# Side-chain substitutions in a minibinder against a halobacterial DUF541 protein

A surface that mixes carboxylates with nonpolar groups poses a chemical problem: covering it displaces water from both, and the charged groups give up that water at a cost. The site considered here, on a DUF541 domain-containing protein from Halobacteria, is such a surface, and the binder is a helical miniprotein of 71 residues.

Target sequence: MEMEFAVSRDGTTLVTLHEGSDTTAKDEAQTELETTLEELAADGSITDWTVVDAEVYEPPTAPFDPYTISVSFTATVTVEADGERRAVEAGAAEIDEALEDAGVEPVSYTASPTAAAV

Starting binder sequence: STPMERGVAFAMELAKENQNDLEIIKETRDFLEFLLEAMPSAPMTGLARRRLTRDAKYFLDWARRRIAELQ

Computed backbone of the complex, before any changes:
């Protein structure tokens, strides 16, 4: 008998964009990821998300160079599985696929995925 | 890459190589304005459109300021 689990992953991604200041670049990078994750939630690819923080990863070195901003986030899916270990495996794969399909890359996951029965 | 993405990249490179040429910067401004008007109907994903619109607006603003400096 399968149960439902909420499976979450925490990670960071890099957003490359042209902006005139650290503050504006961080705000825009955070907004871009928030908009993308909300679209994924609206279409059912993920269940929930949080964007935690944005930091300058690499500032521009010349007038036409972009910022690279590191944005930290959590993404959550709901899966049906026989137990927690299978839920973690399936949910982690669903999150990976959703982010990849949306063009969110690169992604570095900062902790092991977690699952909770719902 | 999409034709729209190539258009914005072309405008950026043209401006970068000709930062002190008022005529070329005015042409760059005009081209970015044209691309931005076409952007909503371009065949691209929402994320790609948002990213490209942001870049195009950034460089259009730069071009407008540069024109003022050179006049």
């Amino acid at each position: 008998m399968e149960m439902e689990f909420a499976v979450s992953r925490d990670g960071t991604t890099l957003v490359t964009l042209h902006e005139g200041s650290d503050t504006t670049a961080k705000d825009e990078a955070q907004t871009e990821l928030e908009t993308t994750l909300e679209e994924l939630a609206a279409d059912g690819s993920i269940t929930d998300w949080t964007v935690v923080d944005a930091e300058v990863y690499e500032p521009p070195t010349a007038p036409f160079d972009p910022y690279t901003i590191s944005v930290s986030f959590t993404a959550t899916v709901t899966v049906e599985a026989d137990g927690e270990r299978r839920a973690v495996e399936a949910g982690a794969a669903e999150i990976d696929e959703a982010l990849e399909d949306a063009g969110v890359e690169p992604v570095s996951y900062t902790a092991s995925p977690t699952a909770a029965a719902v | 890459s999409t034709p729209m993405e190539r258009g914005v990249a072309f405008a950026m490179e043209l401006a970068k190589e000709n930062q002190n040429d008022l005529e070329i910067i005015k042409e760059t401004r005009d081209f970015l304005e044209f691309l931005l008007e076409a952007m909503p109907s371009a065949p691209m994903t929402g994320l790609a459109r948002r990213r490209l619109t942001r870049d195009a607006k950034y460089f259009l603003d730069w071009a407008r300021r540069r024109i003022a400096e050179l006049q």

All structures and binding changes described here come from computation, and none has been measured in a laboratory. Each mutant is made from the incumbent, the best design up to that point, and is compared with it. Substitutions are always in the binder and are carried forward only where stated.

## 1. Y58T

Y58T is predicted to be deleterious. In the incumbent, Tyr58 of helix 3 lies against target His18 and Glu19, whereas the mutant cannot be placed on the target with confidence. The short, branched threonine probably cannot cover this loop as an aromatic ring does.

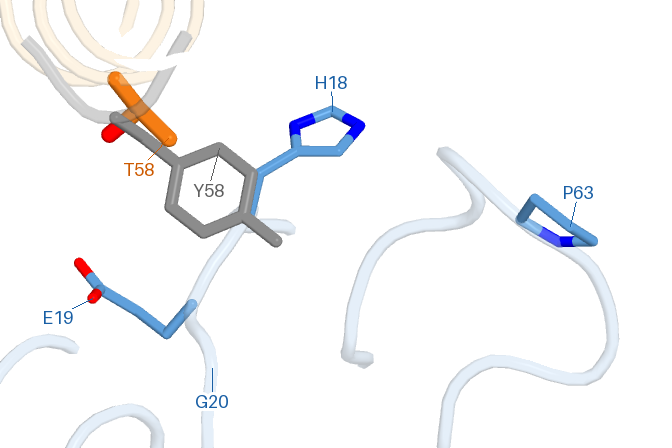
Y58T beside target His18, Glu19, Gly20 and Pro63, with the old side chain in gray, the new one in orange and target residues in blue. Here and below, any dashes link polar atoms that lie close in one sampled model; the text counts only contacts that most of the models share.

## 2. F10A

The predicted effect of F10A is neutral. Neither phenylalanine nor alanine at this helix 1 position makes a persistent contact with the target. Binder Gln19 loses its contact with target Phe64, at no evident cost.

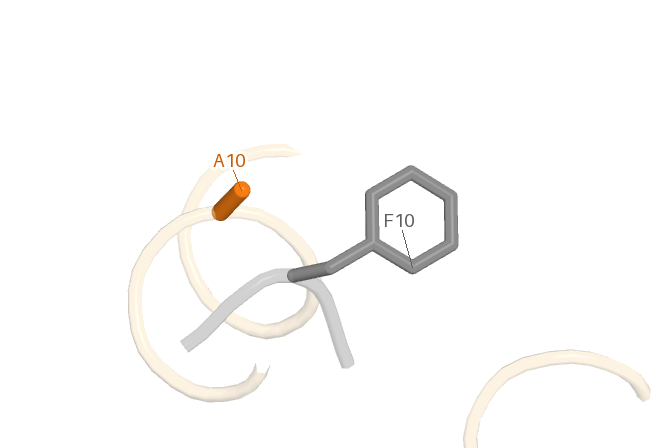
F10A, with no target residue near enough to be drawn.

## 3. K16I

K16I is predicted to be tolerated, without a gain. Isoleucine rests on target Phe64 as the helix 1 lysine does, suggesting that this contact needs hydrocarbon more than charge. Elsewhere, binder Leu47 reaches target Val104, while binder Gln19 and Tyr58 part from target Phe64 and Glu19, respectively.

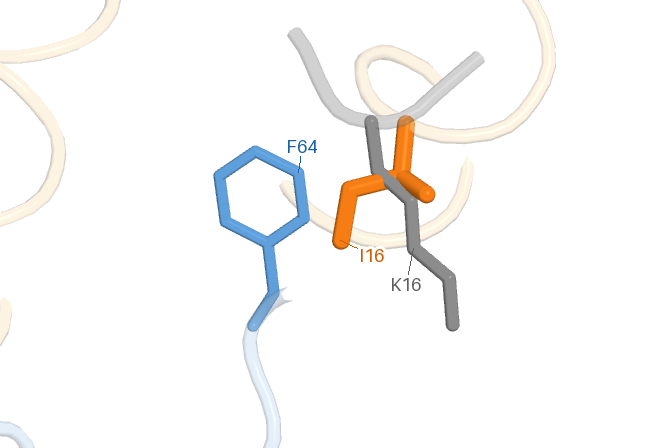
K16I beside target Phe64.

## 4. R51H

The R51H mutant is a poorer predicted binder. Arg51, on helix 3, lies along target Glu32 and forms a salt bridge with it; with histidine, no reliable arrangement of the complex emerges. Histidine is shorter and mostly uncharged at neutral pH, so it is likely a weak partner for this carboxylate.

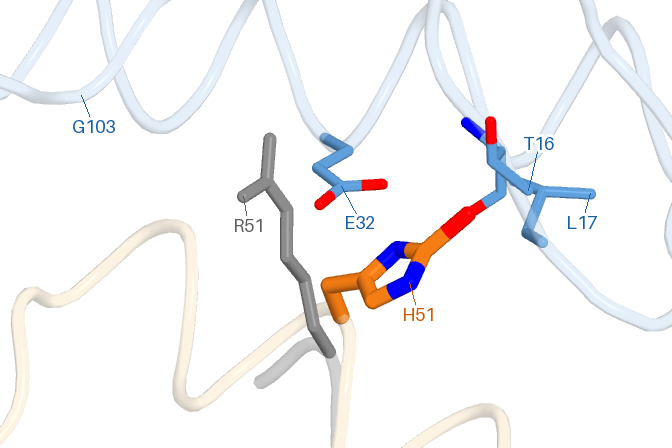
R51H with target Thr16, Leu17, Glu32 and Gly103.

## 5. R54K

R54K is predicted to be damaging. Arg54 of helix 3 touches target Leu17 and Glu28 and pairs with target Glu32, but the mutant's placement is too uncertain to assign contacts. Since lysine keeps the positive charge, the reach or shape of arginine's flat guanidinium group may be what matters.

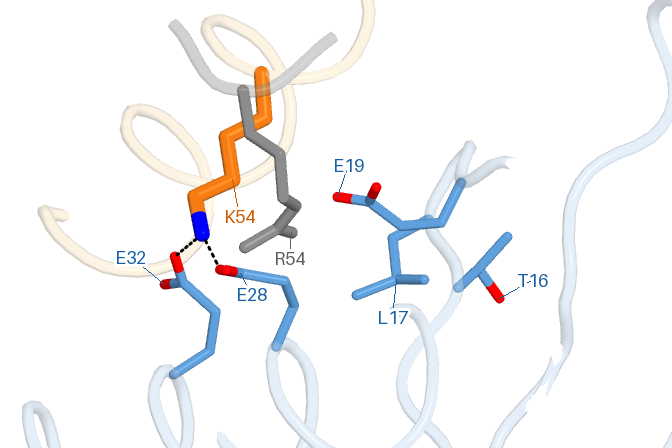
R54K with target Thr16, Leu17, Glu19, Glu28 and Glu32.

## 6. F59R

F59R gives a poorer predicted binder. Phe59, on helix 3, sits against the rings of target His18 and Phe64, and the arginine mutant has no dependable binding geometry. A strongly hydrated charge is plausibly ill suited to the space between these rings.

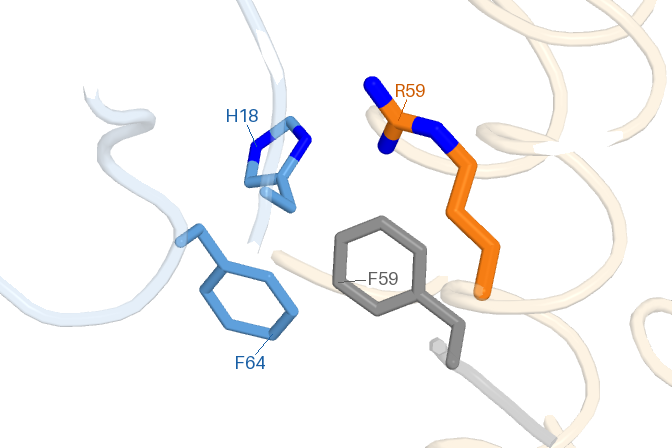
F59R beside target His18 and Phe64.

## 7. R64K

R64K is predicted to be neutral, and the starting design remains the incumbent. Binder position 64 belongs to helix 3 but does not steadily engage the target with either side chain. The exchange that is unfavorable at binder position 54 thus appears harmless where arginine has no partner on the target.

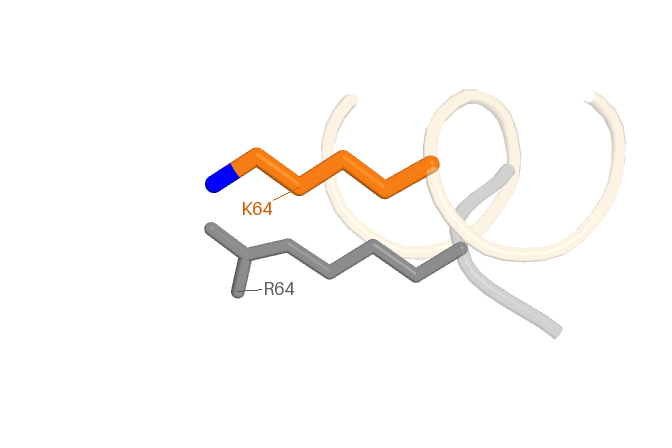
R64K, with no target residue within drawing distance.

## 8. A15L

A15L is predicted to be beneficial, and this mutant becomes the incumbent. Ala15 of helix 1 only grazes target Phe64, whereas leucine packs against it. The larger aliphatic side chain probably fills space beside the ring and shields more of it from water, without burying a polar group.

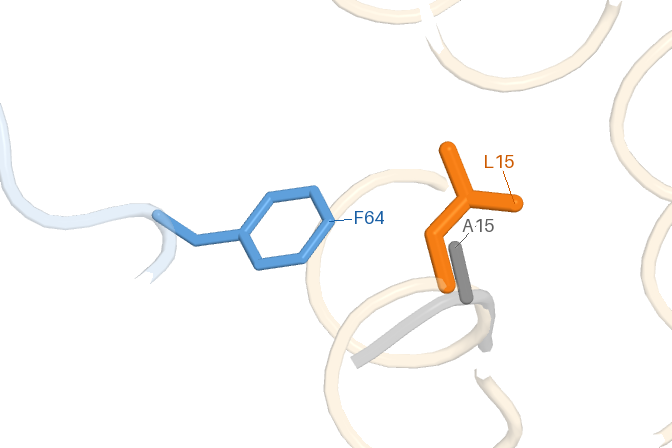
A15L beside target Phe64.

## 9. F59S

With F59S, the design is a far poorer predicted binder. Serine loses the phenylalanine's contact with target His18 and scarcely reaches target Phe64. Neighboring contacts also change: binder Met12 switches from Phe64 to His18, binder Tyr58 gains Phe64, and binder Gln19 loses it. These adjustments apparently cannot replace a large nonpolar ring.

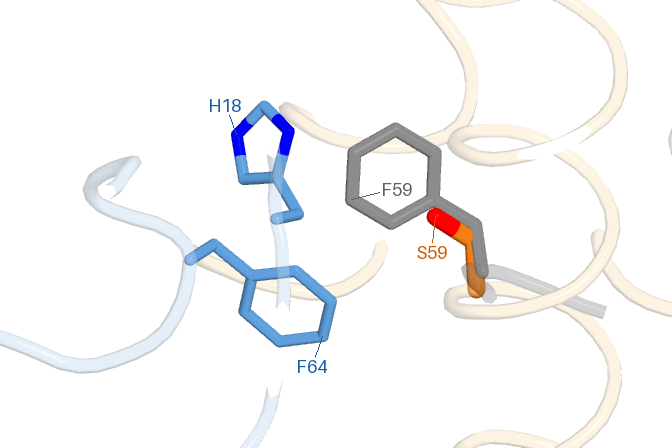
F59S beside target His18 and Phe64.

## 10. L15K

L15K is predicted to be strongly deleterious. Lysine still touches target Phe64, as leucine does, but binder Met12, Lys16 and Gln19 all lose their contacts with that ring. A charge at position 15 seems to unsettle the surrounding cluster, even though lysine is acceptable at the adjacent position 16.

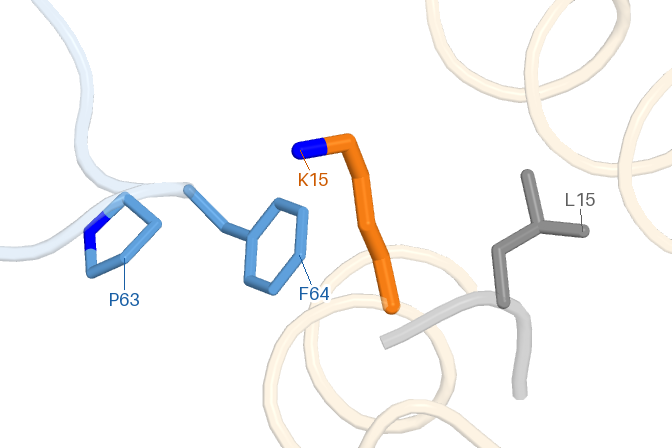
L15K with target Pro63 and Phe64.

## 11. G46P

The G46P mutant is a better predicted binder and replaces the incumbent. Gly46, near the start of helix 3, has no lasting target contact, and proline only brushes target Glu39. So marginal a contact explains little. Proline restricts the backbone and is often well accommodated in a helix's first turn, so it may help to preorganize this segment.

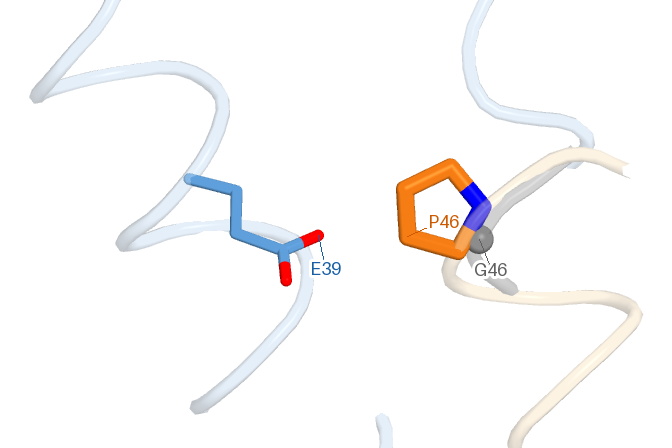
G46P beside target Glu39.

## 12. R50F

The predicted effect of R50F is damaging. Arg50 of helix 3 rests on target Thr35, hydrogen-bonds to target Thr36 and forms a salt bridge with target Glu39. Phenylalanine trades all of this for packing against target Glu32.

Binder Arg51 and Asp55 gain hydrogen bonds to the target backbone at Gly103 and His18, respectively, and Asp55 also packs against His18. These additions seem insufficient to offset the loss of arginine's polar interactions.

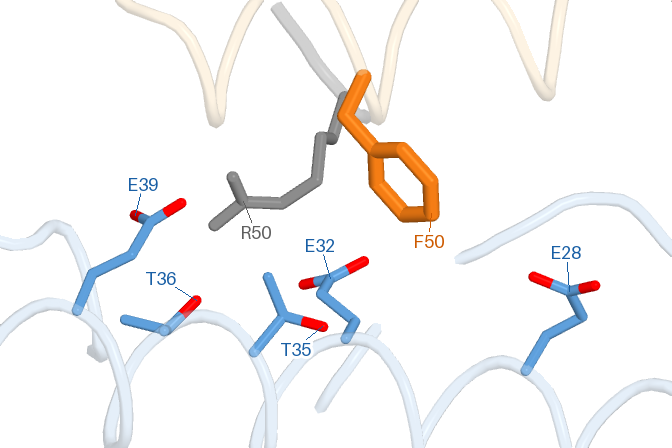
R50F with target Glu28, Glu32, Thr35, Thr36 and Glu39.

## 13. W62Y

W62Y is predicted to be tolerated but brings no advantage, so tryptophan stays. Both residues meet target Phe64 from helix 3, which suggests that the smaller aromatic ring supplies enough surface here.

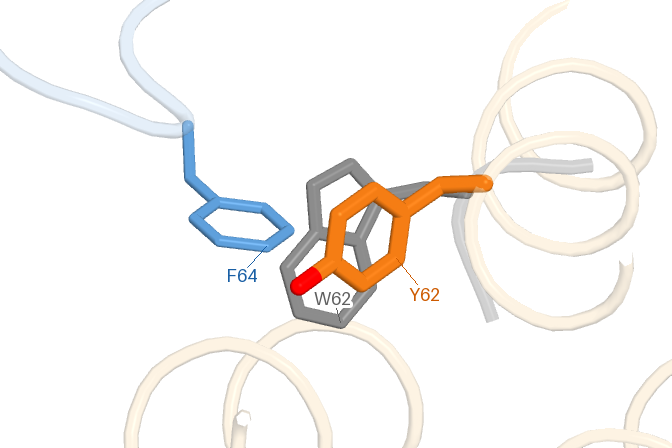
W62Y beside target Phe64.

## 14. R51Q

R51Q makes the design a much poorer predicted binder. Arginine's packing and salt bridge with target Glu32 give way to glancing contacts with target Val15 and Glu32. Binder Arg50 picks up a salt bridge to Glu32 without rescuing the mutant. Together with R51H, this points to a need for a long cationic side chain rather than a merely polar one.

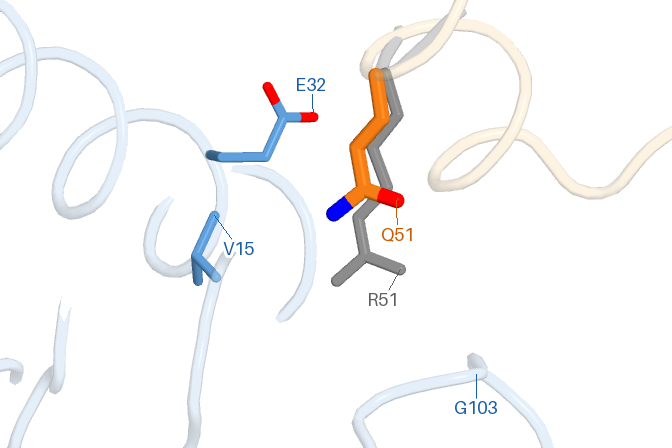
R51Q with target Val15, Glu32 and Gly103.

## 15. R54K

R54K, now in the A15L+G46P background, is again predicted to be deleterious. In this incumbent, Arg54 lies against target Leu17 and pairs with target Glu32. Lysine keeps neither interaction and forms a salt bridge with target Glu28 instead. One ion pair is apparently no substitute for another when the accompanying packing is also lost.

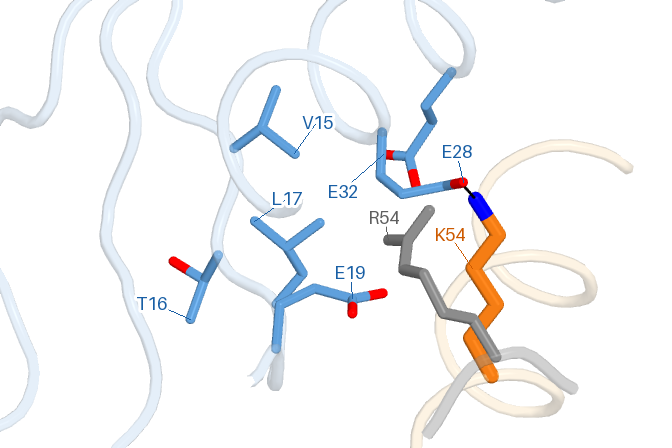
R54K with target Val15, Thr16, Leu17, Glu19, Glu28 and Glu32.

## 16. L47K

L47K is predicted to be damaging. Leu47, early in helix 3, fits against target Glu32 and Gly103, whereas lysine hydrogen-bonds to the Gly103 backbone. Binder Arg51 loses both its packing and its salt bridge with Glu32, which pairs with binder Arg50. Leucine may therefore help to keep Arg51 aligned, and extra positive charge is not automatically useful on an acidic surface.

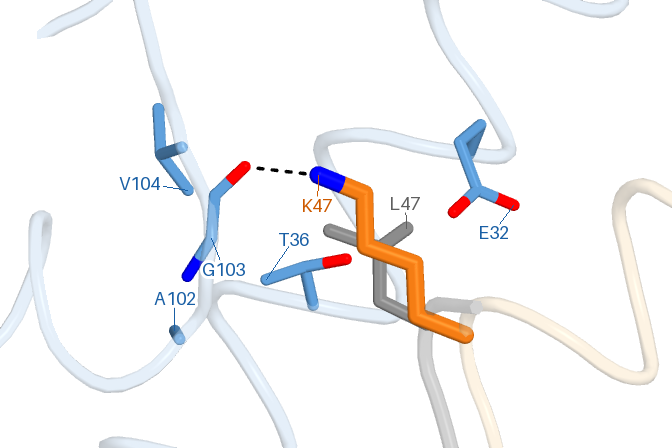
L47K with target Glu32, Thr36, Ala102, Gly103 and Val104.

## 17. L52A

L52A is predicted to be advantageous and is carried forward. Neither residue at this helix 3 position is in steady contact with the target, and the only change elsewhere is the loss of a hydrogen bond between binder Asp55 and target His18. The contacts do not explain the gain.

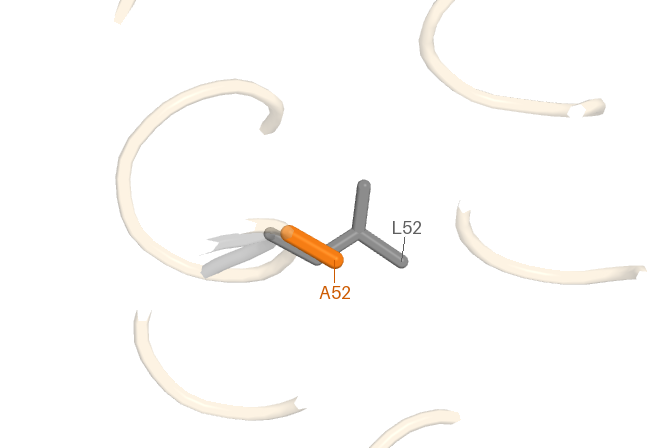
L52A, with no target residue close enough to appear.

## 18. F59D

The F59D mutant is a poorer predicted binder. Aspartate gives up the phenylalanine's packing against target His18 and only skims target Phe64. Binder Met12 gains a contact with His18, and binder Asp55 regains its hydrogen bond there. Binder Tyr58 exchanges target Glu19 for Phe64, while binder Gln19 leaves Phe64. As with arginine and serine, a polar side chain seems unable to stand in for the phenyl ring.

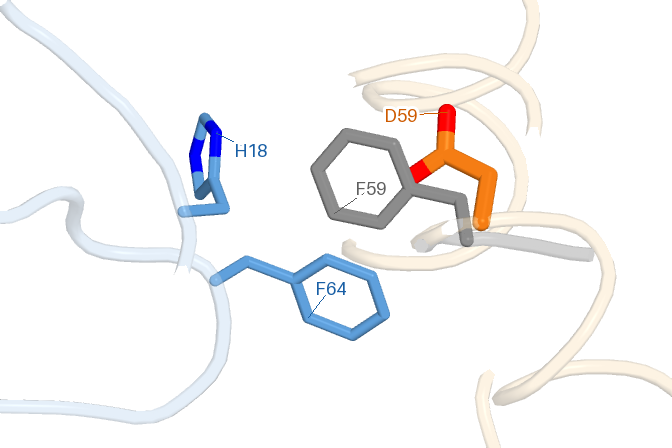
F59D beside target His18 and Phe64.

## The resulting design and what the target favors

The best design of the series is A15L+G46P+L52A. It is a far better predicted binder than the starting design, and its interface is modelled with confidence.

Final binder sequence: STPMERGVAFAMELLKENQNDLEIIKETRDFLEFLLEAMPSAPMTPLARRRATRDAKYFLDWARRRIAELQ

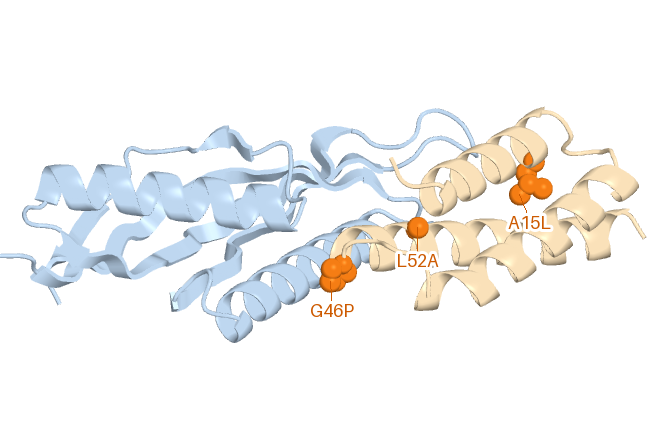
The whole final complex, with the target in pale blue, the binder in pale orange and the side chains changed by A15L+G46P+L52A as orange spheres.

Opposite the target's acidic helix, the predictions favor arginine at binder positions 50, 51 and 54. Arg50 engages target Thr35, Thr36 and Glu39, while Arg51 and Arg54 converge on target Glu32. Next to them, leucine is preferred to lysine at binder position 47, against target Glu32, Gly103 and Val104.

Around target His18 and Phe64, the predictions favor large nonpolar or aromatic binder side chains: Leu15, Tyr58, Phe59, and either tryptophan or tyrosine at position 62. Binder Met12, Lys16 and Gln19 complete the packing around Phe64, with isoleucine equally acceptable at position 16. Away from the main contacts, binder Pro46 and Ala52 are preferred, possibly for conformational reasons.

The changes to avoid, according to these predictions, are a charge at binder position 15, a polar or charged residue at 59, a short side chain at 58, lysine at 47, and replacement of the interface arginines, even by lysine in the case of Arg54.